# A minibinder on the helical surface of MMS19

The surface covered by this binder is mostly helical, with nonpolar side chains interspersed among polar ones and a loop along one edge. It belongs to MMS19, a nucleotide excision repair protein from flowering plants, and the sequence used may represent a single domain. The binder, a helical protein of 94 residues, meets it mainly through its first two helices.

Target sequence: MVFFSSGAKSCLSYAGKECIVENIRIIISVLAQLVSYPHMMVVRETALQCFVAMSSFPHSKVYRMRPQVLQAAIKALDDKKRAVRQEAVRCRQTWQSSFA

Starting binder: NDIEELISKILQILKYLIRNVIKERKEAKELIDMLERLLKSLLKSISDDEKRIRRKLRRAIRILERVKEIAEKGGPTPEDIRELRRAVERALRD

In silico complex, binder last:
């Protein structure tokens, strides 16, 4: 899939997507660690929101990371905080359906 | 755009982590190190033409370095906490 409609002339949007794709493994690893942060639910919730936002990336570039994202979301389904569990459901659903 | 959104989320997370790092929580220190490595990798990857994004990345990296410096000196003053929060909010607005 080519969601480079950003191939439009926005240099910030174009450069940003390329930079994120280049660093996707590091980003996913950091976000997965943030999902596991035990001391503040807002950190865990925000990390899951980042995963949801990343589902709009080109499929071929993020597909390899799908198992790691889903693993983090599935673990967060058992989070003690409802807000985190709700975002985990959203994350799992988005990443499951984006690649169906 | 996607990279600015990511940087903004990292800055938001950093705002919440500052207190935990200064209270010497091991998990927060580990996350600060990982965030610093990520931001430096993004800075290395982003085009030199993207001056605004690069400035935002440098500000975020500087904040992370400052948090580590404050933690090493044996704990924050109230002024240190205000300094860091103002720096984060300034970086978020840019």
């Amino acid at each position: 899939m080519v969601f480079f409609s950003s191939g439009a002339k926005s240099c910030l949007s174009y450069a940003g997507k390329e930079c994120i794709v280049e660093n996707i493994r590091i980003i996913i690893s950091v976000l997965a660690q943030l999902v596991s942060y035990p001391h503040m639910m807002v950190v865990r919730e925000t990390a899951l929101q980042c995963f949801v936002a990343m589902s709009s990336f080109p499929h071929s570039k993020v597909y390899r990371m799908r198992p790691q994202v889903l693993q983090a979301a599935i673990k967060a389904l058992d989070d003690k905080k409802r807000a985190v569990r709700q975002e985990a459901v959203r994350c799992r659903q988005t990443w499951q359906s984006s690649f169906a | 755009n996607d990279i600015e959104e990511l940087i903004s989320k990292i800055l938001q997370i950093l705002k919440y982590l500052i207190r935990n790092v200064i209270k010497e929580r091991k998990e927060a220190k580990e996350l600060i190190d990982m965030l610093e490595r990520l931001l430096k990798s993004l800075l290395k990857s982003i085009s030199d033409d993207e001056k605004r994004i690069r400035r935002k990345l440098r500000r975020a990296i500087r904040i992370l370095e400052r948090v580590k410096e404050i933690a090493e000196k044996g704990g924050p003053t109230p002024e240190d906490i205000r300094e860091l929060r103002r720096a984060v909010e300034r970086a978020l607005r840019d």

All structures here are computed, and every gain, loss or tie in binding is a prediction, not a measurement. Each mutant is made from, and compared with, the best design so far, called the reference.

## Helix 3 and the polar patch of helix 2

The replacement I53W enlarges a helix 3 residue that has no steady contact with the target. With it in place, the model suggests that the binder holds the target less well. The tryptophan reaches target L12, and contacts along binder helix 1 are rearranged: I3 trades target G16 for K17 and F57, L6 gains C50, and I13 loses V43. The new contact may come at the expense of the existing fit.

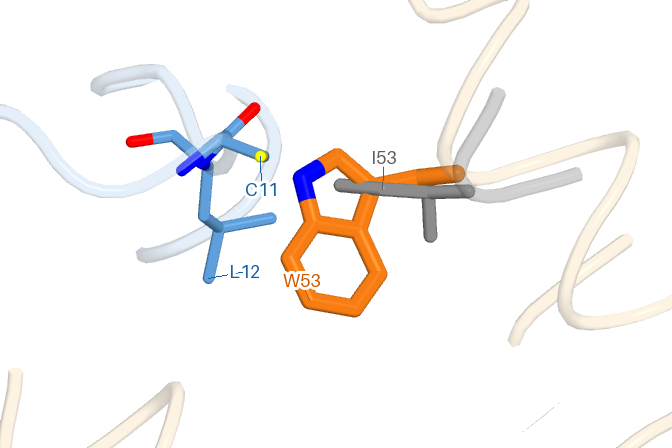
I53W near target C11 and L12, with the old side chain in gray, the new one in orange and target residues in blue. These views use one predicted model apiece and draw its polar contacts as dashes; the text counts only contacts that most of the models share.

Binder S41, in helix 2, forms a hydrogen bond with target N23. If it is replaced to give S41M, predicted affinity drops sharply. The mutant cannot be placed on the target with confidence. Methionine lacks the hydroxyl group and needs more room, and either difference could matter beside the asparagine amide.

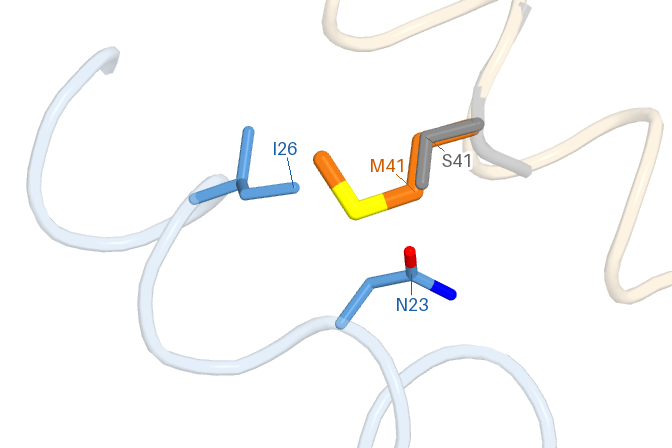
S41M laid onto the earlier design's pose, with target N23 and I26.

One turn along, binder S45 also hydrogen-bonds to target N23. With S45Y in place, computed binding falls steeply, and no reliable arrangement of the complex emerges. Tyrosine has a hydroxyl group, but carries it at the far end of a ring, probably too far out to reproduce the serine's bond.

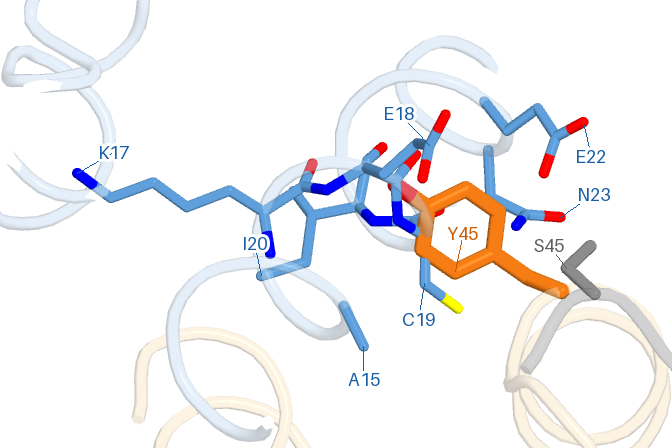
S45Y laid onto the earlier design's pose, with target N23 and neighbors including C19, I20 and E22.

## The nonpolar middle of the interface

Binder I13, in helix 1, lies against target L34, V43 and T46. The replacement I13Y greatly weakens predicted affinity and leaves the binding geometry uncertain. A compact, branched hydrocarbon suits these neighbors, whereas a long ring with a polar tip is likely to be hard to fit among them.

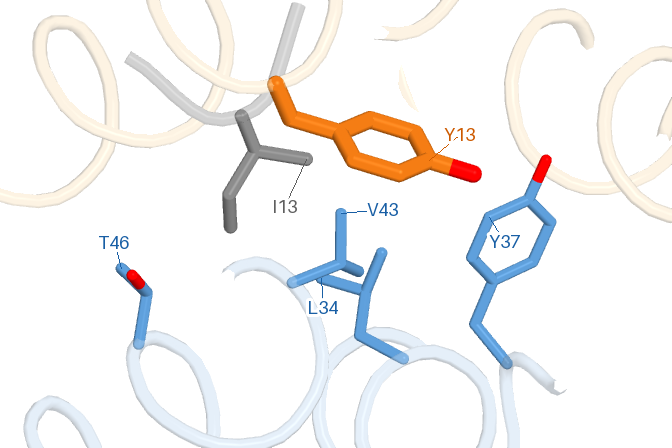
I13Y laid onto the earlier design's pose, with target L34, Y37, V43 and T46.

In helix 2, binder M34 rests on target V30 and Q33. Introduced into the reference, M34Y produces a large loss in modelled binding. There is no trustworthy structure from which to read new contacts, but a broad, rigid ring may be unable to settle against the target helix as an aliphatic chain does.

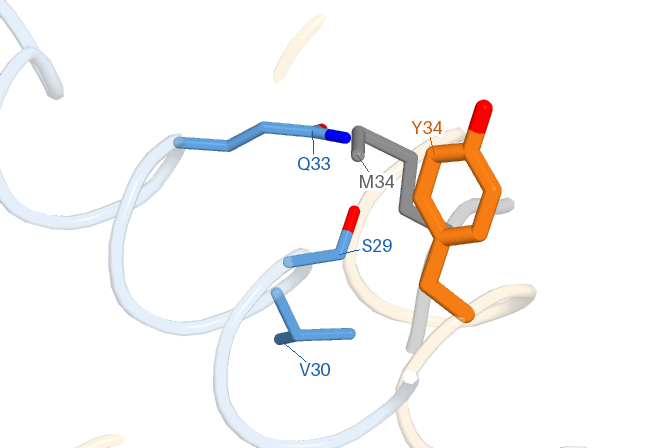
M34Y beside target S29, V30 and Q33.

Binder L38 covers a hydrophobic cluster made of target I26, I27 and V30. When the L38S mutant is assessed, it is predicted to bind less strongly than the reference. Serine retains only I27, and the binder shifts: its L6 picks up target M54 and F57, while its I3, I13 and E27 lose G16, V43 and P38, respectively. A small polar residue probably leaves the cluster poorly covered, with effects that spread across the interface.

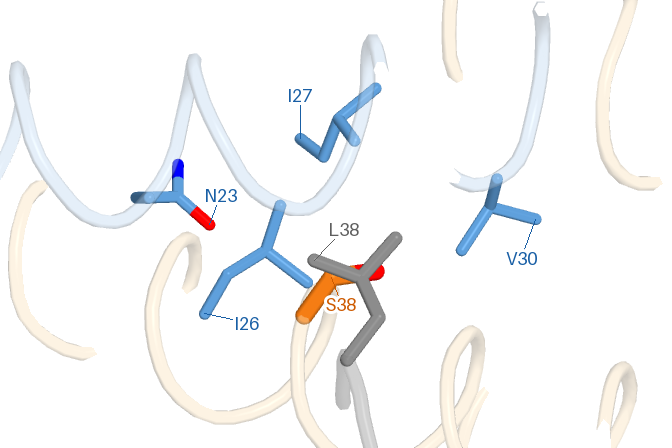
L38S with target N23, I26, I27 and V30.

## The connecting loop and helix 1

Binder R25 sits in the loop between helices 1 and 2 and leans on target H39. With R25Y in place, the binder is expected to bind far worse, and the model finds no convincing way to seat it. Arginine offers a flexible chain ending in hydrogen-bond donors, which may adapt to the histidine in a way that tyrosine cannot.

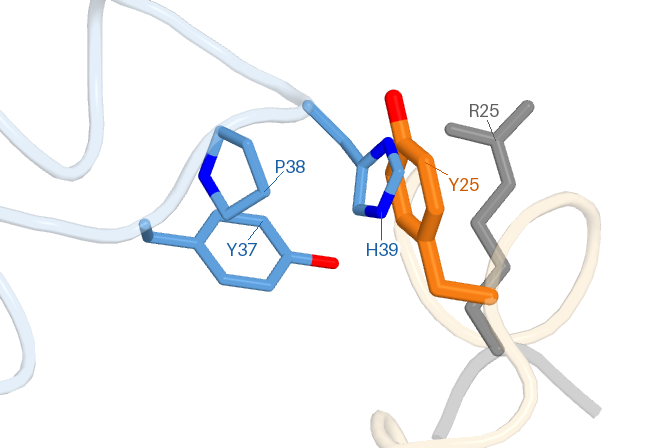
R25Y laid onto the earlier design's pose, with target Y37, P38 and H39.

Near the start of helix 1, binder E4 makes no lasting contact with the target. In the event of an E4P replacement, affinity will probably decrease. Proline makes no lasting contact either, yet the binder moves. Its L6 exchanges target I27 for C50, and its I13 loses L34 and V43. Its L31 gains V43, and a backbone hydrogen bond forms between binder E27 and target Y37. The effect appears indirect, perhaps arising from altered geometry or charge at the end of the helix.

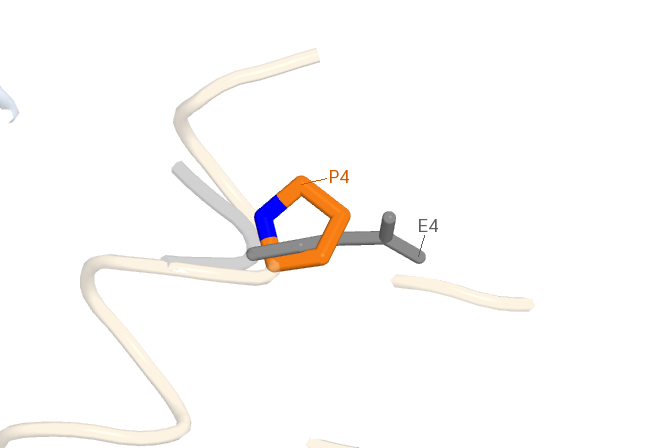
E4P, with the old binder laid onto the new pose and no target residue close enough to draw.

The replacement E4Y puts an aromatic ring at the same noncontacting position. With it in place, predicted binding falls. Tyrosine finds no steady partner on the target, so the contacts do not explain the loss. Both replacements remove a negative charge near the amino end of a helix, where such a charge is generally stabilizing, and this could be their common cost.

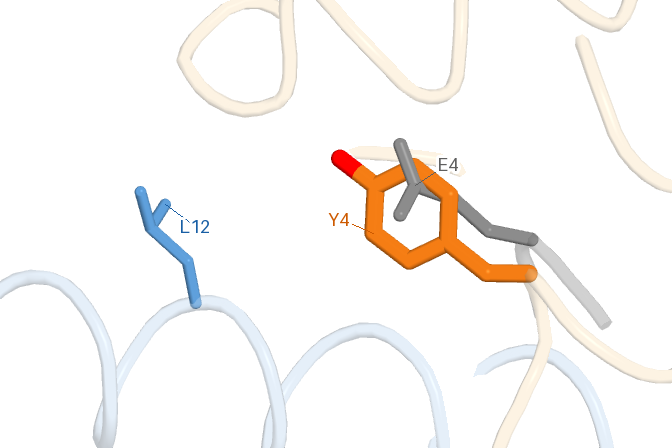
E4Y with target L12.

The neighboring binder residue, E5, likewise has no consistent target partner. The replacement E5T leaves computed affinity about as it is. Threonine also stays clear of steady contact, which suggests that this glutamate matters less than E4. The starting design remains the reference.

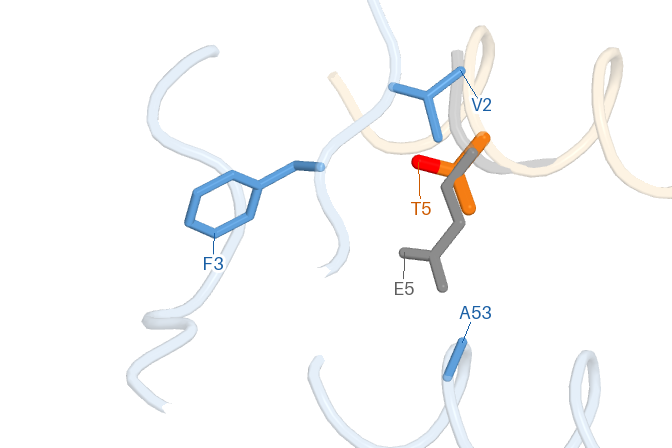
E5T with target V2, F3 and A53.

At the far end of helix 1, binder N20 only grazes target Y37, H39 and M40. Introduced into the reference, N20P produces a gain in predicted binding. Proline keeps just a faint contact with Y37, so added packing does not account for the gain. Its ring restricts the backbone and may favor a useful shape where the helix approaches the loop. N20P is carried forward, and this mutant becomes the reference.

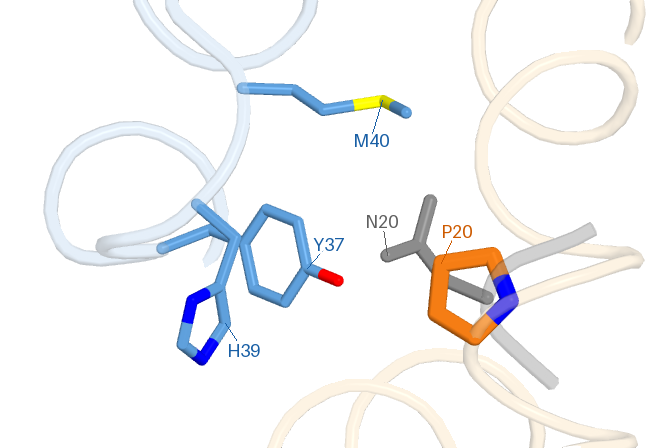
N20P beside target Y37, H39 and M40.

Binder I10, in the middle of helix 1, has no regular contact with the target. The I10L mutant is computed to bind more strongly than the reference. Leucine lightly brushes target L31 and L34, and binder K9 regains a hydrogen bond to target Q49 that was present in the starting design. Leucine branches farther from the backbone than isoleucine and generally favors helices more, so both reach and helix stability may contribute. The reference now carries N20P+I10L.

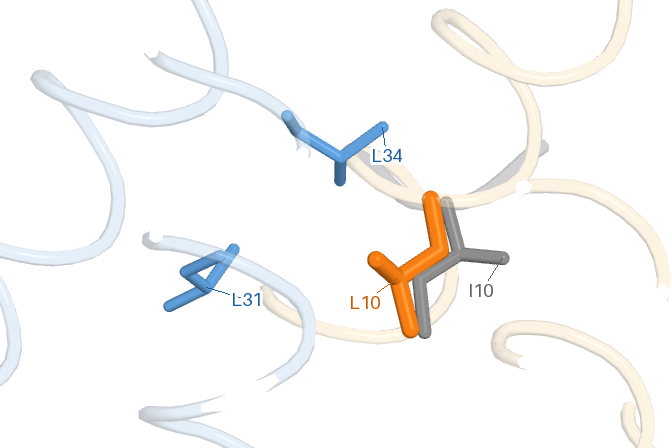
I10L with target L31 and L34.

## Along helix 2

Binder E27, near the beginning of helix 2, lies against target Y37. With E27P in place, the model suggests poorer binding. Proline does not keep the contact, and the binder changes position. Its R25 loses both packing and a hydrogen bond with target H39, and its distant D2 loses target K17. The short ring probably cannot reach the tyrosine as glutamate does, and its backbone constraint may disturb the adjoining loop.

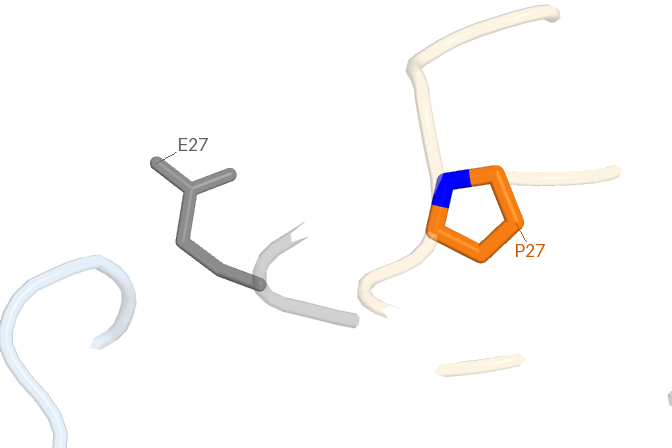
E27P, with the old binder laid onto the new pose and no target residue near enough to show.

The replacement S45A removes the hydroxyl group through which binder S45 bonds to target N23. With this change, affinity is expected to decrease greatly. Alanine makes only glancing contact with target I20 and N23, and the binder slips. Its D2 loses target K17 and its I3 loses G16 and I20, while its E5, L6 and E27 gain A53, C50 and H39, respectively. Since both alanine and tyrosine fare badly here, crowding alone is an unlikely explanation. A precisely placed hydrogen bond seems to help hold the helices in register.

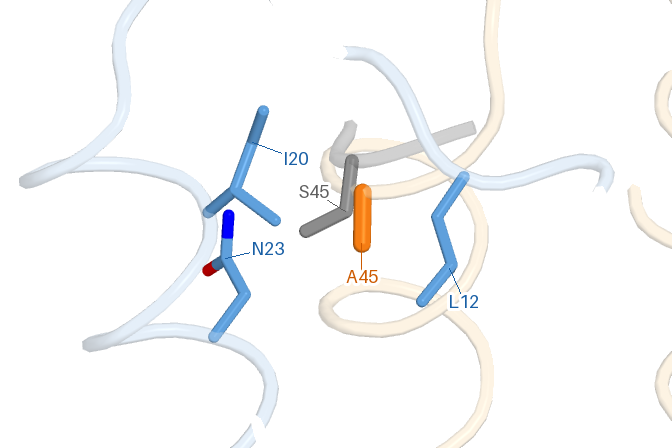
S45A, with the old binder laid onto the new pose, beside target L12, I20 and N23.

The replacement M34L returns to the binder methionine that contacts target V30 and Q33. With leucine in place, modelled binding stays roughly level, and both contacts persist. Set beside M34Y, this suggests that the site accepts a medium-sized aliphatic residue and has no special need for sulfur. The reference keeps its methionine.

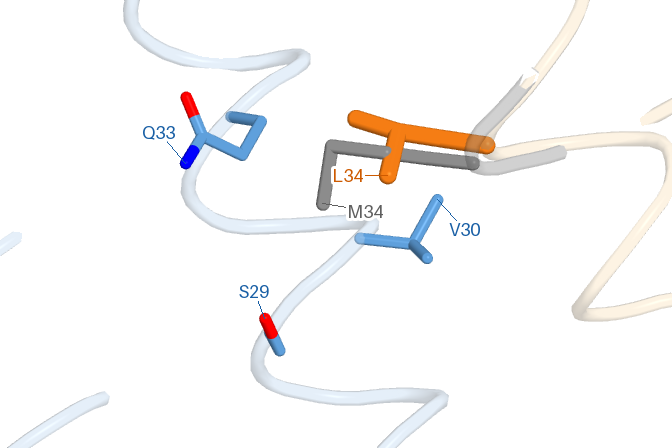
M34L beside target S29, V30 and Q33.

Binder L42, between the two serines, packs against target C19 and N23. The replacement L42T severely weakens predicted affinity, and the complex no longer takes a well-defined form. Threonine is shorter, more polar and less favorable in a helix. It probably fails to cover the cysteine and may leave the neighboring hydrogen bonds less well supported.

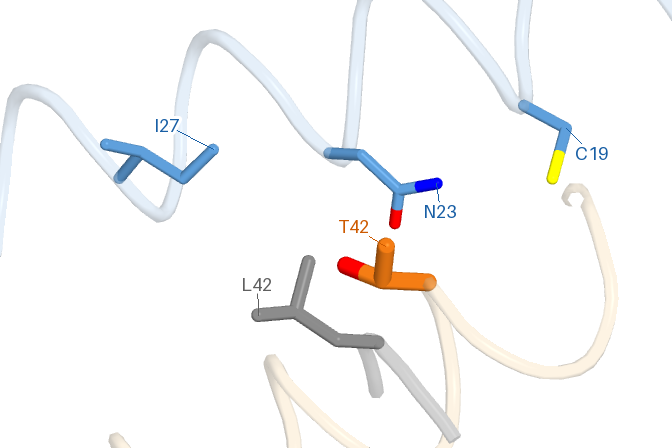
L42T with target C19, N23 and I27.

Binder K44 lies in the same stretch of helix but has no steady target contact. Introduced into the reference, K44R produces essentially no net change in computed binding. Arginine also stays off the target, as is consistent with an exchange of similar positive side chains outside the interface. The replacement is not retained.

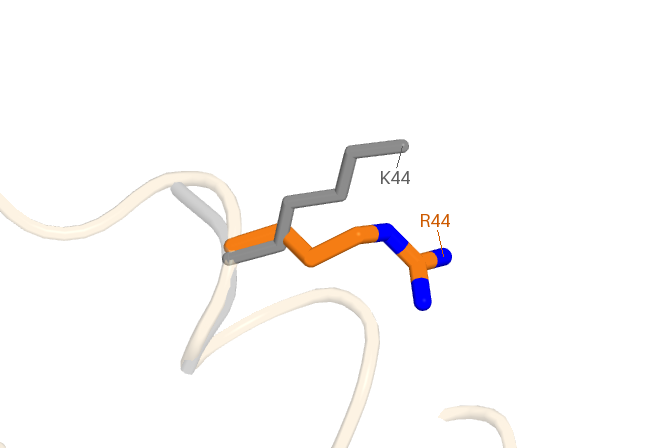
K44R, with no target residue close enough to draw.

## What the target surface favors

The best design overall carries N20P+I10L. It is predicted to bind far better than the starting design, and its interface is modelled with confidence.

Final binder: NDIEELISKLLQILKYLIRPVIKERKEAKELIDMLERLLKSLLKSISDDEKRIRRKLRRAIRILERVKEIAEKGGPTPEDIRELRRAVERALRD

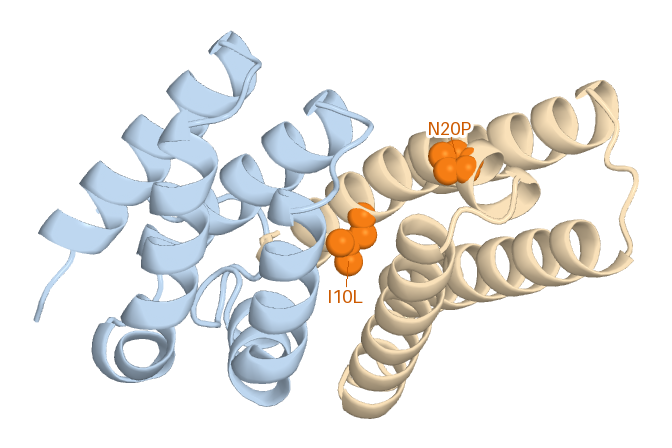
The final complex, with the target in pale blue, the binder in pale orange and the side chains that differ from the start as orange spheres.

The predictions favor aliphatic side chains across the middle of the interface: binder I13 against target L34, V43 and T46, L38 over I26, I27 and V30, and L42 against C19 and N23. Binder position 34 accepts methionine or leucine. Beside this nonpolar band, target N23 is best served by the small hydroxyl-bearing side chains of binder S41 and S45. At the target's loop, the predictions favor keeping binder R25 against H39 and E27 against Y37.

Other contacts in the final model were not tested by direct replacement. These include binder I3 and L6 on target I20, K9 bonded to Q49, Y16 on M40 and V42, and L17, A28 and L31 around Y37.

The predicted gains come from positions that make only slight contact, with leucine favored at binder position 10 and proline at 20. The predictions argue against tyrosine at 13, 25, 34 or 45, tryptophan at 53, methionine at 41, alanine at 45, and small polar residues at 38 or 42. They also disfavor proline at 27, and either proline or tyrosine in place of E4. Overall, they favor preserving the close aliphatic packing and the hydrogen bonds to target N23 while making modest adjustments around them.